# Side-chain swaps in a minibinder against an ArsR regulator

The target was an ArsR family transcriptional regulator from Actinomycetota.

Target sequence: MTSHSDVASATVPRPDAATLTRAADAFALLGDPNRLRLLISLLDGEQCVGGLAEANGQSESAVSHALRLLRAHGIVAARRSGRHVFYRLEDAHVRNLIEIALAHSDEADHLDHSHHGPIEGDN

Starting binder: PPLSDDLEEMLEEARRLAENGEYQKAKDKIRLAHAFYVVAANSPLYEYDPEKDQSIVRRINELYDELSQ

This is the structural model for those sequences.
Amino acid sequence: MTSHSDVASATVPRPDAATLTRAADAFALLGDPNRLRLLISLLDGEQCVGGLAEANGQSESAVSHALRLLRAHGIVAARRSGRHVFYRLEDAHVRNLIEIALAHSDEADHLDHSHHGPIEGDN
Amino acid sequence: PPLSDDLEEMLEEARRLAENGEYQKAKDKIRLAHAFYVVAANSPLYEYDPEKDQSIVRRINELYDELSQ
């Protein structure tokens, strides 16, 4: 089943304008690919800046900047251990939101990235 | 699980943040709650109950309006 309307349209509430505006503001905060990549890395546990930078192919400066923004908005939390600062997702609601978003994106990408798409080789 | 449980927890956390004087963080939590509501109400992973969930969203809106005065 590839149609998104079969699932969404039957149960979708109609949020009012205020709800949509605030939801959009939150999505804009989370909608940067590099920030989202960091959040995905944090799904399984806390990490320091160096570990996140290495895992995601980003500079430590860029990772540190992104994490400070996310922390300022209550998306991630930080704890100090010795000379290192470890970051984690703030709470389960942040985790769940990321997971739902990935499930929708993964379904669309899965269909697009299927190597067994249209039959090739009419030759 | 019931979507109302998550919405109530987020509302309670926003109220606690506001009581502690952390008004910007309370507003950020409310924005996250609205994003969660929009996405999770469309997800088969959550049980959406129009009466309960809309009532909670109204209370979240009221808190946001209070914090914006």

All structures and binding effects here were predicted by computation, and none was measured.

## Trial 1: F36W+Y64K

The binder's Phe36 lay against target Asn96 and Leu97, and its Tyr64 against target Arg22. The predicted binding call for F36W+Y64K was a loss. No reliable pose emerged; tryptophan may have been too bulky, or lysine repelled by the arginine. The starting binder remained the working design.

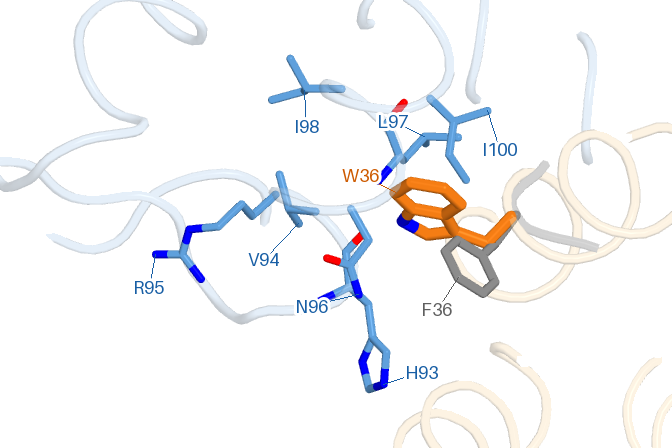
F36W overlaid on the earlier pose near target Asn96 and Leu97, with the old side chain gray, the new one orange and target residues blue. Throughout, dashed lines are the polar contacts of just the one model drawn; the text goes by what most predictions agree on, which may be fewer bonds.

## Trial 2: L32H+H34Y

On the binder's second helix, Leu32 touched target Val94, while His34 met target Thr19, Arg22 and Ala23. In this binder, L32H+H34Y reduced predicted binding. The complex became uncertain, perhaps because polar histidine suited the valine poorly or tyrosine needed more room.

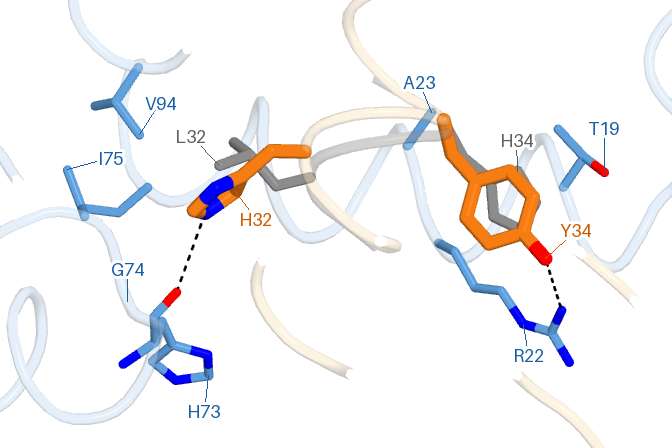
L32H+H34Y with target Thr19, Arg22, Ala23 and Val94.

## Trial 3: Y37F+S43D

Binder Tyr37 grazed target Pro13 and Thr19, and binder Ser43 just reached target Ile100. In the calculation, Y37F+S43D appeared to compromise binding. The variant could not be placed reliably, and such faint original contacts offered little explanation.

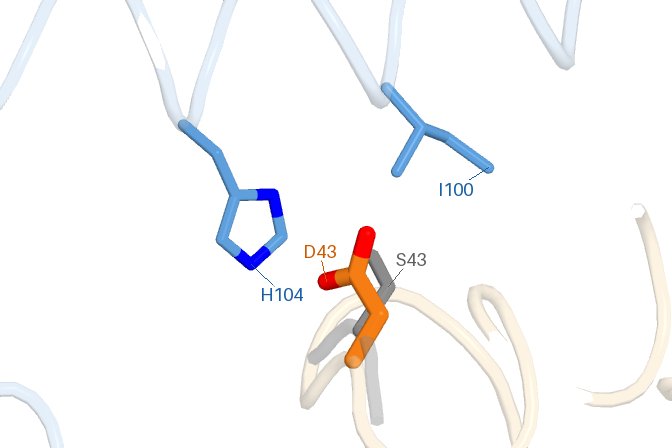
S43D overlaid on the earlier pose near target Ile100 and His104.

## Trial 4: N42Q+S55A

Binder Asn42 rested on target Val12, whereas binder Ser55 had no lasting partner. With N42Q+S55A installed, the binder was predicted to be roughly equivalent, and neither swap was kept. Neither new residue held a target contact, suggesting that asparagine's contact had contributed little.

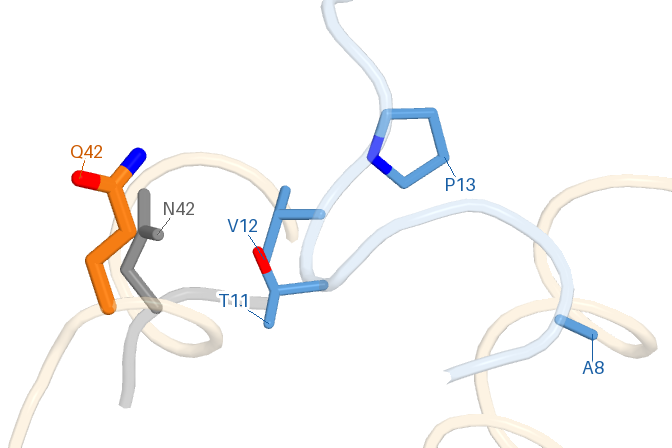
N42Q beside target Val12 and Pro13.

## Trial 5: K29E+Y46F

Binder Lys29 formed a salt bridge with target Asp91, and the binder's loop residue Tyr46 leaned on target Ile100. Carrying K29E+Y46F, the binder was impaired in modelled binding relative to the working design. Its pose was unresolved. Glutamate facing aspartate would plausibly repel, although the missing tyrosine hydroxyl could also have mattered.

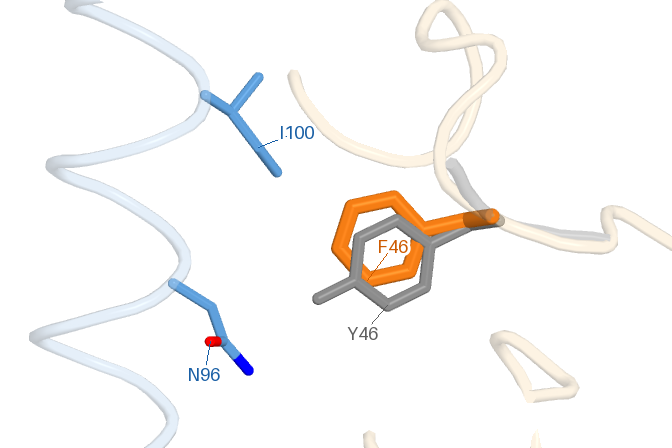
Y46F overlaid on the earlier pose near target Asn96 and Ile100.

## Trial 6: F36L+V39M

Binder Phe36 contacted target Asn96 and Leu97, while binder Val39 sat among target Phe27, Leu97 and Ile100. The computed call for F36L+V39M was a loss. No dependable pose formed although both positions stayed hydrophobic, suggesting that this patch was sensitive to shape.

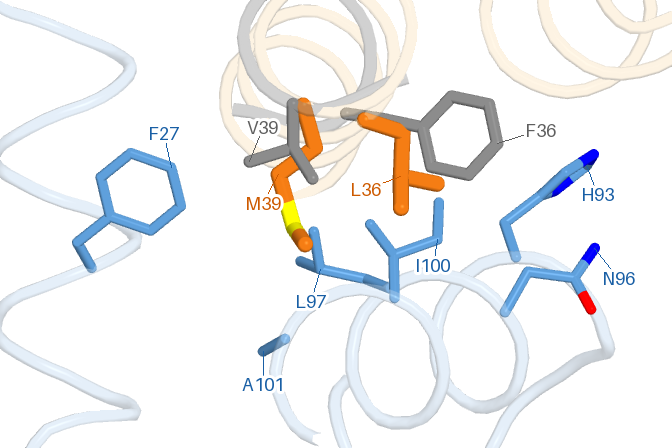
F36L+V39M overlaid on the earlier pose near target Phe27, Leu97 and Ile100.

## Trial 7: H34L+V38L

Binder His34 lay across target Thr19, Arg22 and Ala23; one turn along, binder Val38 touched target Pro15. H34L+V38L greatly boosted predicted binding, and this variant became the working design.

Leu34 kept the histidine's partners, Leu38 reached target Pro13 as well as Pro15, and binder Asn61 gained a hydrogen bond to target Thr19. Leucines probably suited this surface of proline rings, methyl groups and arginine's aliphatic stem, though the two swaps' contributions could not be separated.

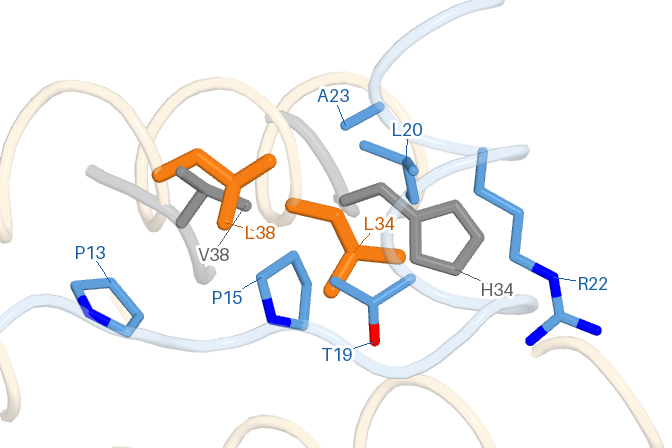
H34L+V38L with target Pro13, Pro15, Thr19, Arg22 and Ala23.

## Trial 8: P1D+N42K

Binder Pro1 had no regular target partner, and binder Asn42 touched target Val12. As modelled, P1D+N42K appeared to compromise binding. Lys42 still met Val12, and Asp1 stayed free. Other binder residues gained contacts along that target loop, but binder Tyr37 lost its packing against target Pro13 and Thr19, possibly reflecting poorer seating.

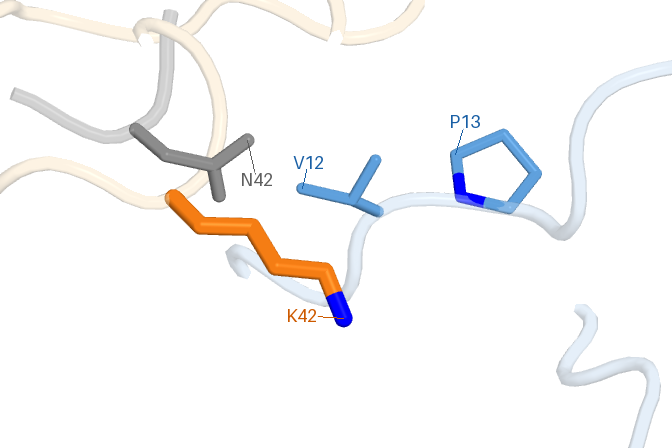
N42K beside target Val12 and Pro13.

## Trial 9: A35Y+L45M

Binder Ala35 nestled against target Ala23 and Phe27, while binder Leu45 made no sustained contact. With A35Y+L45M installed, the binder was predicted to be inferior. Tyr35 additionally reached target Ala26, Leu30 and Leu97, and Met45 brushed target Ile100. However, binder Val39 lost target Phe27, and binder Tyr37 lost target Thr19. The large ring may have made its contacts at its neighbours' expense.

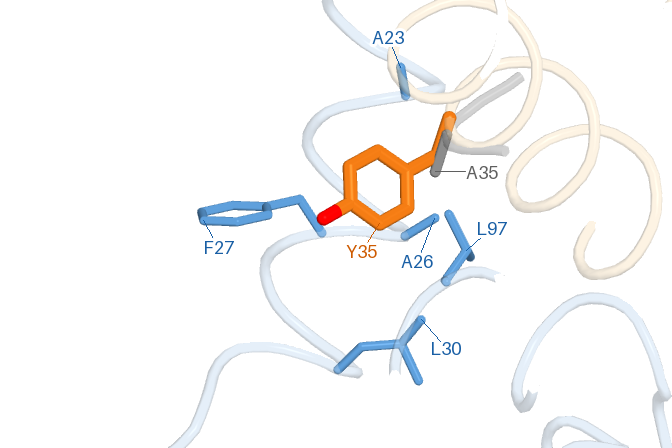
A35Y among target Ala23, Ala26, Phe27, Leu30 and Leu97.

## Trial 10: L34N+A35F

Binder Leu34 covered target Thr19, Arg22 and Ala23, and binder Ala35 met target Ala23 and Phe27. Carrying L34N+A35F, the binder was severely impaired in computed binding. No trustworthy pose remained. Asparagine may have sacrificed nonpolar packing while phenylalanine crowded the adjacent site.

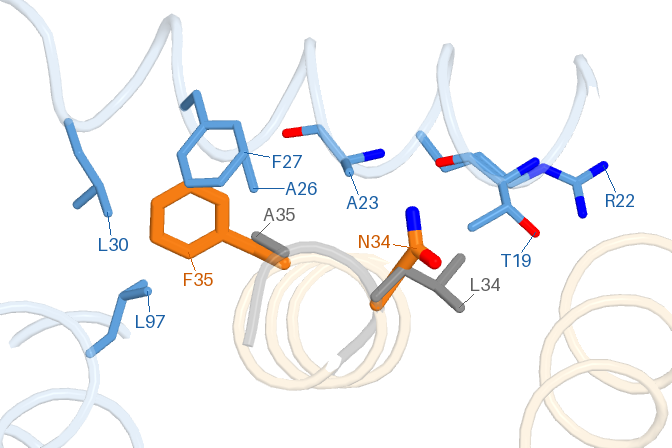
L34N+A35F overlaid on the earlier pose near target Thr19, Ala23 and Phe27.

## Trial 11: A35F+Y64V

Binder Ala35 faced target Ala23 and Phe27, and binder Tyr64 lay along target Arg22. The predicted call for A35F+Y64V was a large loss. The pose was again uncertain. The shared phenylalanine made crowding at position 35 a reasonable suspect, but shortening residue 64 could also have hurt.

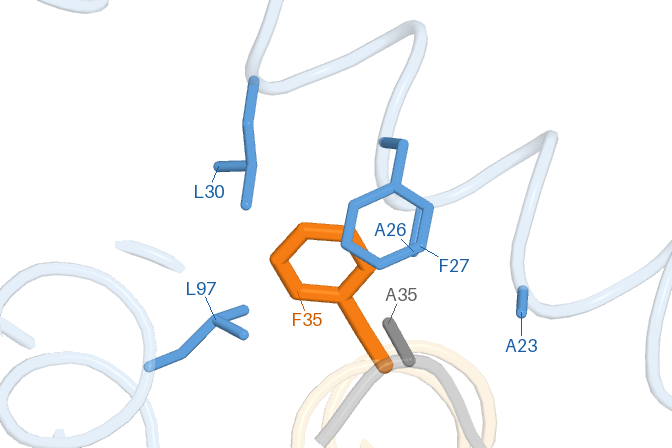
A35F overlaid on the earlier pose near target Ala23 and Phe27.

## Trial 12: V39F+Y64H

Binder Val39 touched target Phe27, Leu97 and Ile100, while binder Tyr64 flanked target Arg22. V39F+Y64H reduced modelled binding. Phe39 kept those partners and added target Ala101; His64 stayed against Arg22 and hydrogen-bonded to it, and binder Asn61 gained a backbone hydrogen bond with that arginine. These richer contacts did not explain the loss.

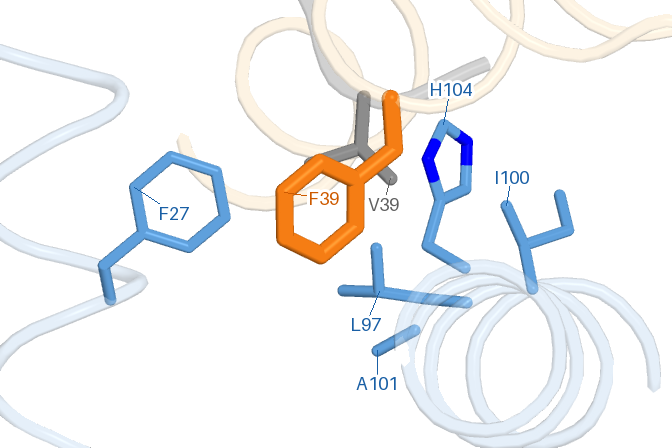
V39F among target Phe27, Leu97, Ile100 and Ala101.

## Trial 13: E9D+L38Q

Binder Glu9 hydrogen-bonded to target His93, and binder Leu38 spanned target Pro13 and Pro15. In the prediction, E9D+L38Q appeared to weaken binding. Asp9 scarcely reached His93, Gln38 retained only Pro15, and binder Tyr37 came off target Pro13 and Thr19. Aspartate was probably too short, and glutamine may have been too polar for the prolines.

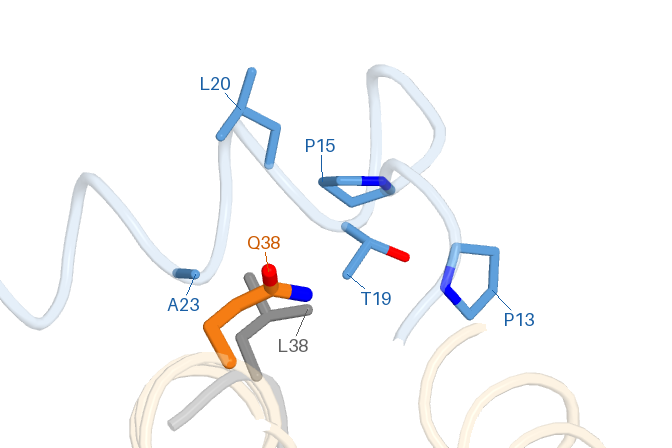
L38Q beside target Pro13 and Pro15.

## Trial 14: A35P+Y46I

Binder Ala35 met target Ala23 and Phe27. In the working design, Tyr46 both touched target Ile100 and hydrogen-bonded to target Asn96. With A35P+Y46I installed, the binder was expected to be far inferior. It found no convincing pose. Proline may have distorted the binder's second helix, and isoleucine lacked tyrosine's hydrogen-bonding group.

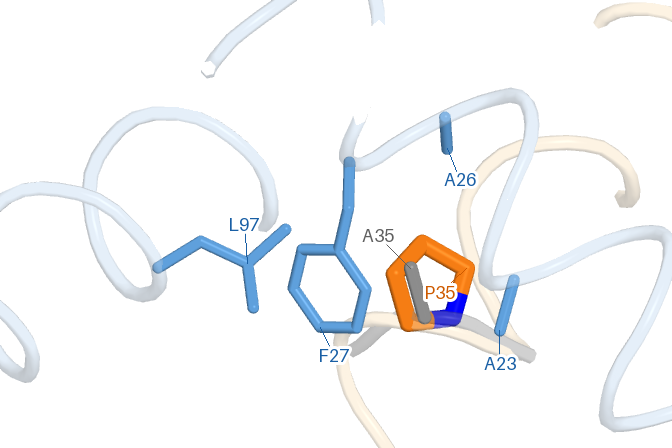
A35P with target Ala23, Ala26, Phe27 and Leu97.

## Trial 15: D28E+L45F

Binder Asp28 sat against target His73 and hydrogen-bonded to it; binder Leu45 had no consistent partner. Carrying D28E+L45F, the binder was impaired in predicted binding. Glu28 touched His73 without the hydrogen bond, and Phe45 remained unengaged. Despite new contacts elsewhere, binder Arg31 lost its salt bridge to target Asp25, and binder Tyr37 lost its packing. The longer acid may have upset the local polar geometry.

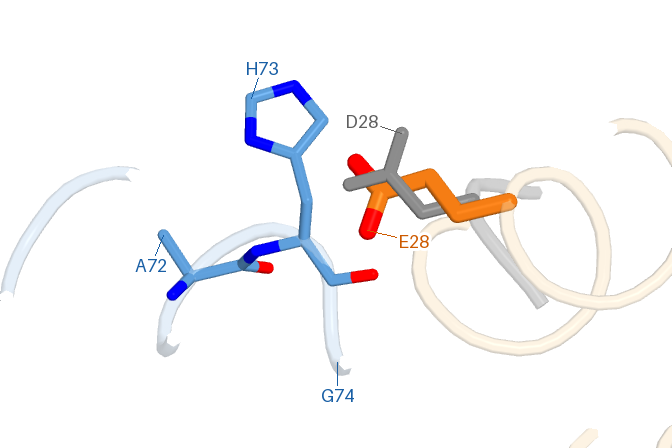
D28E beside target Ala72, His73 and Gly74.

## Trial 16: K25D+Y46E

Binder Lys25 skimmed target Ala72, while binder Tyr46 engaged target Asn96 and Ile100. The computed call for K25D+Y46E was a loss. Asp25 remained peripheral, Glu46 held neither of tyrosine's partners, and binder Tyr37 lost target Thr19. Replacing an aromatic ring with a charge beside isoleucine seemed the likelier cause.

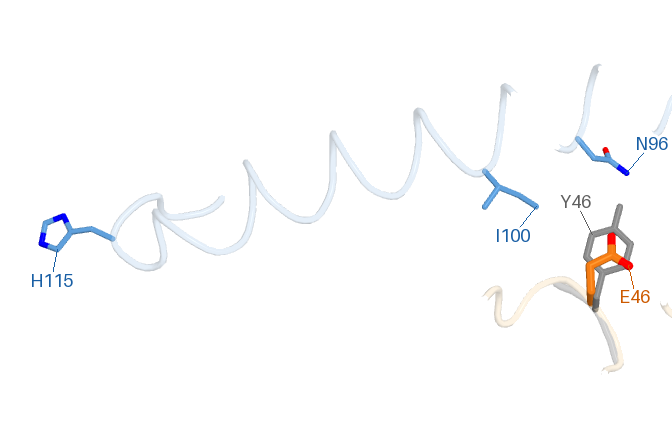
Y46E near target Asn96 and Ile100.

## Trial 17: N42V+L45K

Binder Asn42 rested against target Val12, and binder Leu45 lacked a stable contact. N42V+L45K boosted predicted binding, and both swaps entered the working design. Val42 still touched Val12, while Lys45 held no target contact. Valine may have offered a better nonpolar match, and lysine may have suited a solvent-facing position, but the contacts alone could not settle this.

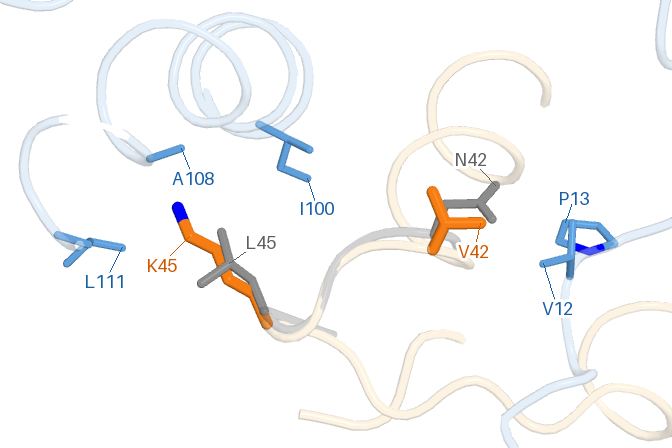
N42V+L45K with target Val12, Pro13 and Ile100.

## Trial 18: D6S+A35E

Binder Asp6 touched target His93, and binder Ala35 still faced target Ala23 and Phe27. In the model, D6S+A35E appeared to compromise binding badly, and the swaps were dropped. The complex had no reliable arrangement. Burying a larger, charged side chain against that nonpolar patch was probably costly, although D6S may have contributed.

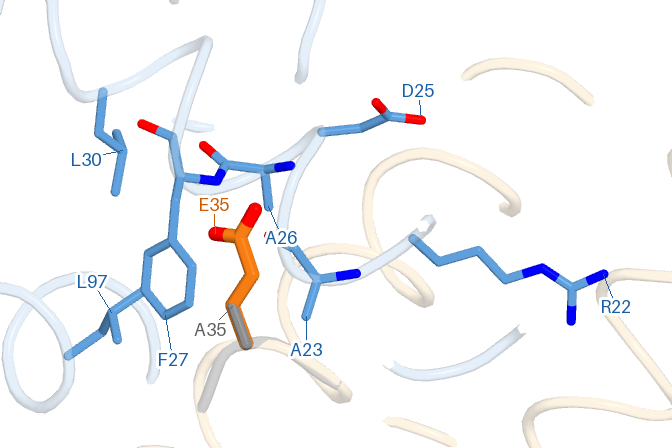
A35E overlaid on the earlier pose near target Ala23, Phe27 and Leu97.

## The final design and what the target favored

The best design came from trial 17 and carried H34L+V38L+N42V+L45K. It was predicted to bind far better than the start, with a confidently modelled interface.

Final binder: PPLSDDLEEMLEEARRLAENGEYQKAKDKIRLALAFYLVAAVSPKYEYDPEKDQSIVRRINELYDELSQ

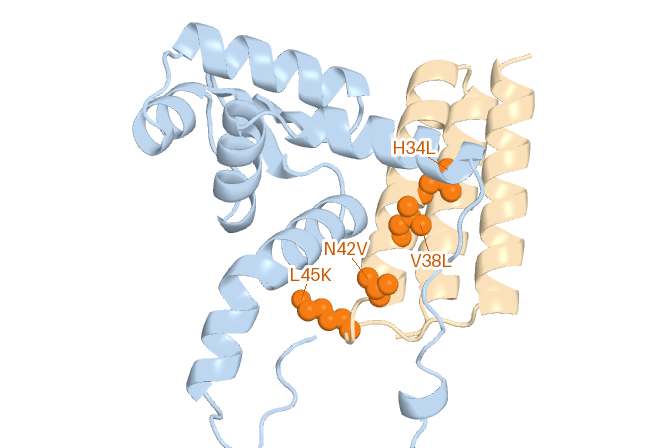
The whole final complex, with the target pale blue, the binder pale orange and the side chains of H34L+V38L+N42V+L45K as orange spheres.

The predictions favored a binder whose second helix presented a nonpolar face of modest side chains: leucine at 34 against target Thr19, Arg22 and Ala23, leucine at 38 across target Pro13 and Pro15, and valine at 42 against target Val12. They favored retaining the binder's small Ala35 and Val39 beside target Phe27, and its aromatic Phe36 and Tyr46 against target Leu97 and Ile100, respectively.

Around that face, the favored design kept its polar pairings: binder Glu9 with target His93, binder Asp28 with target His73, binder Lys29 with target Asp91, and binder Arg31 with target Asp25. Binder Asn61, Tyr64 and Asp65 surrounded target Arg22.

Because swaps came in pairs, these individual preferences remained inferences. On that footing, the predictions argued against bulk, charge or proline at binder position 35, larger residues at 39, polar replacements for the leucines at 34 and 38, and changes to the length or sign of paired charged residues. Extra contacts alone did not ensure better predicted binding.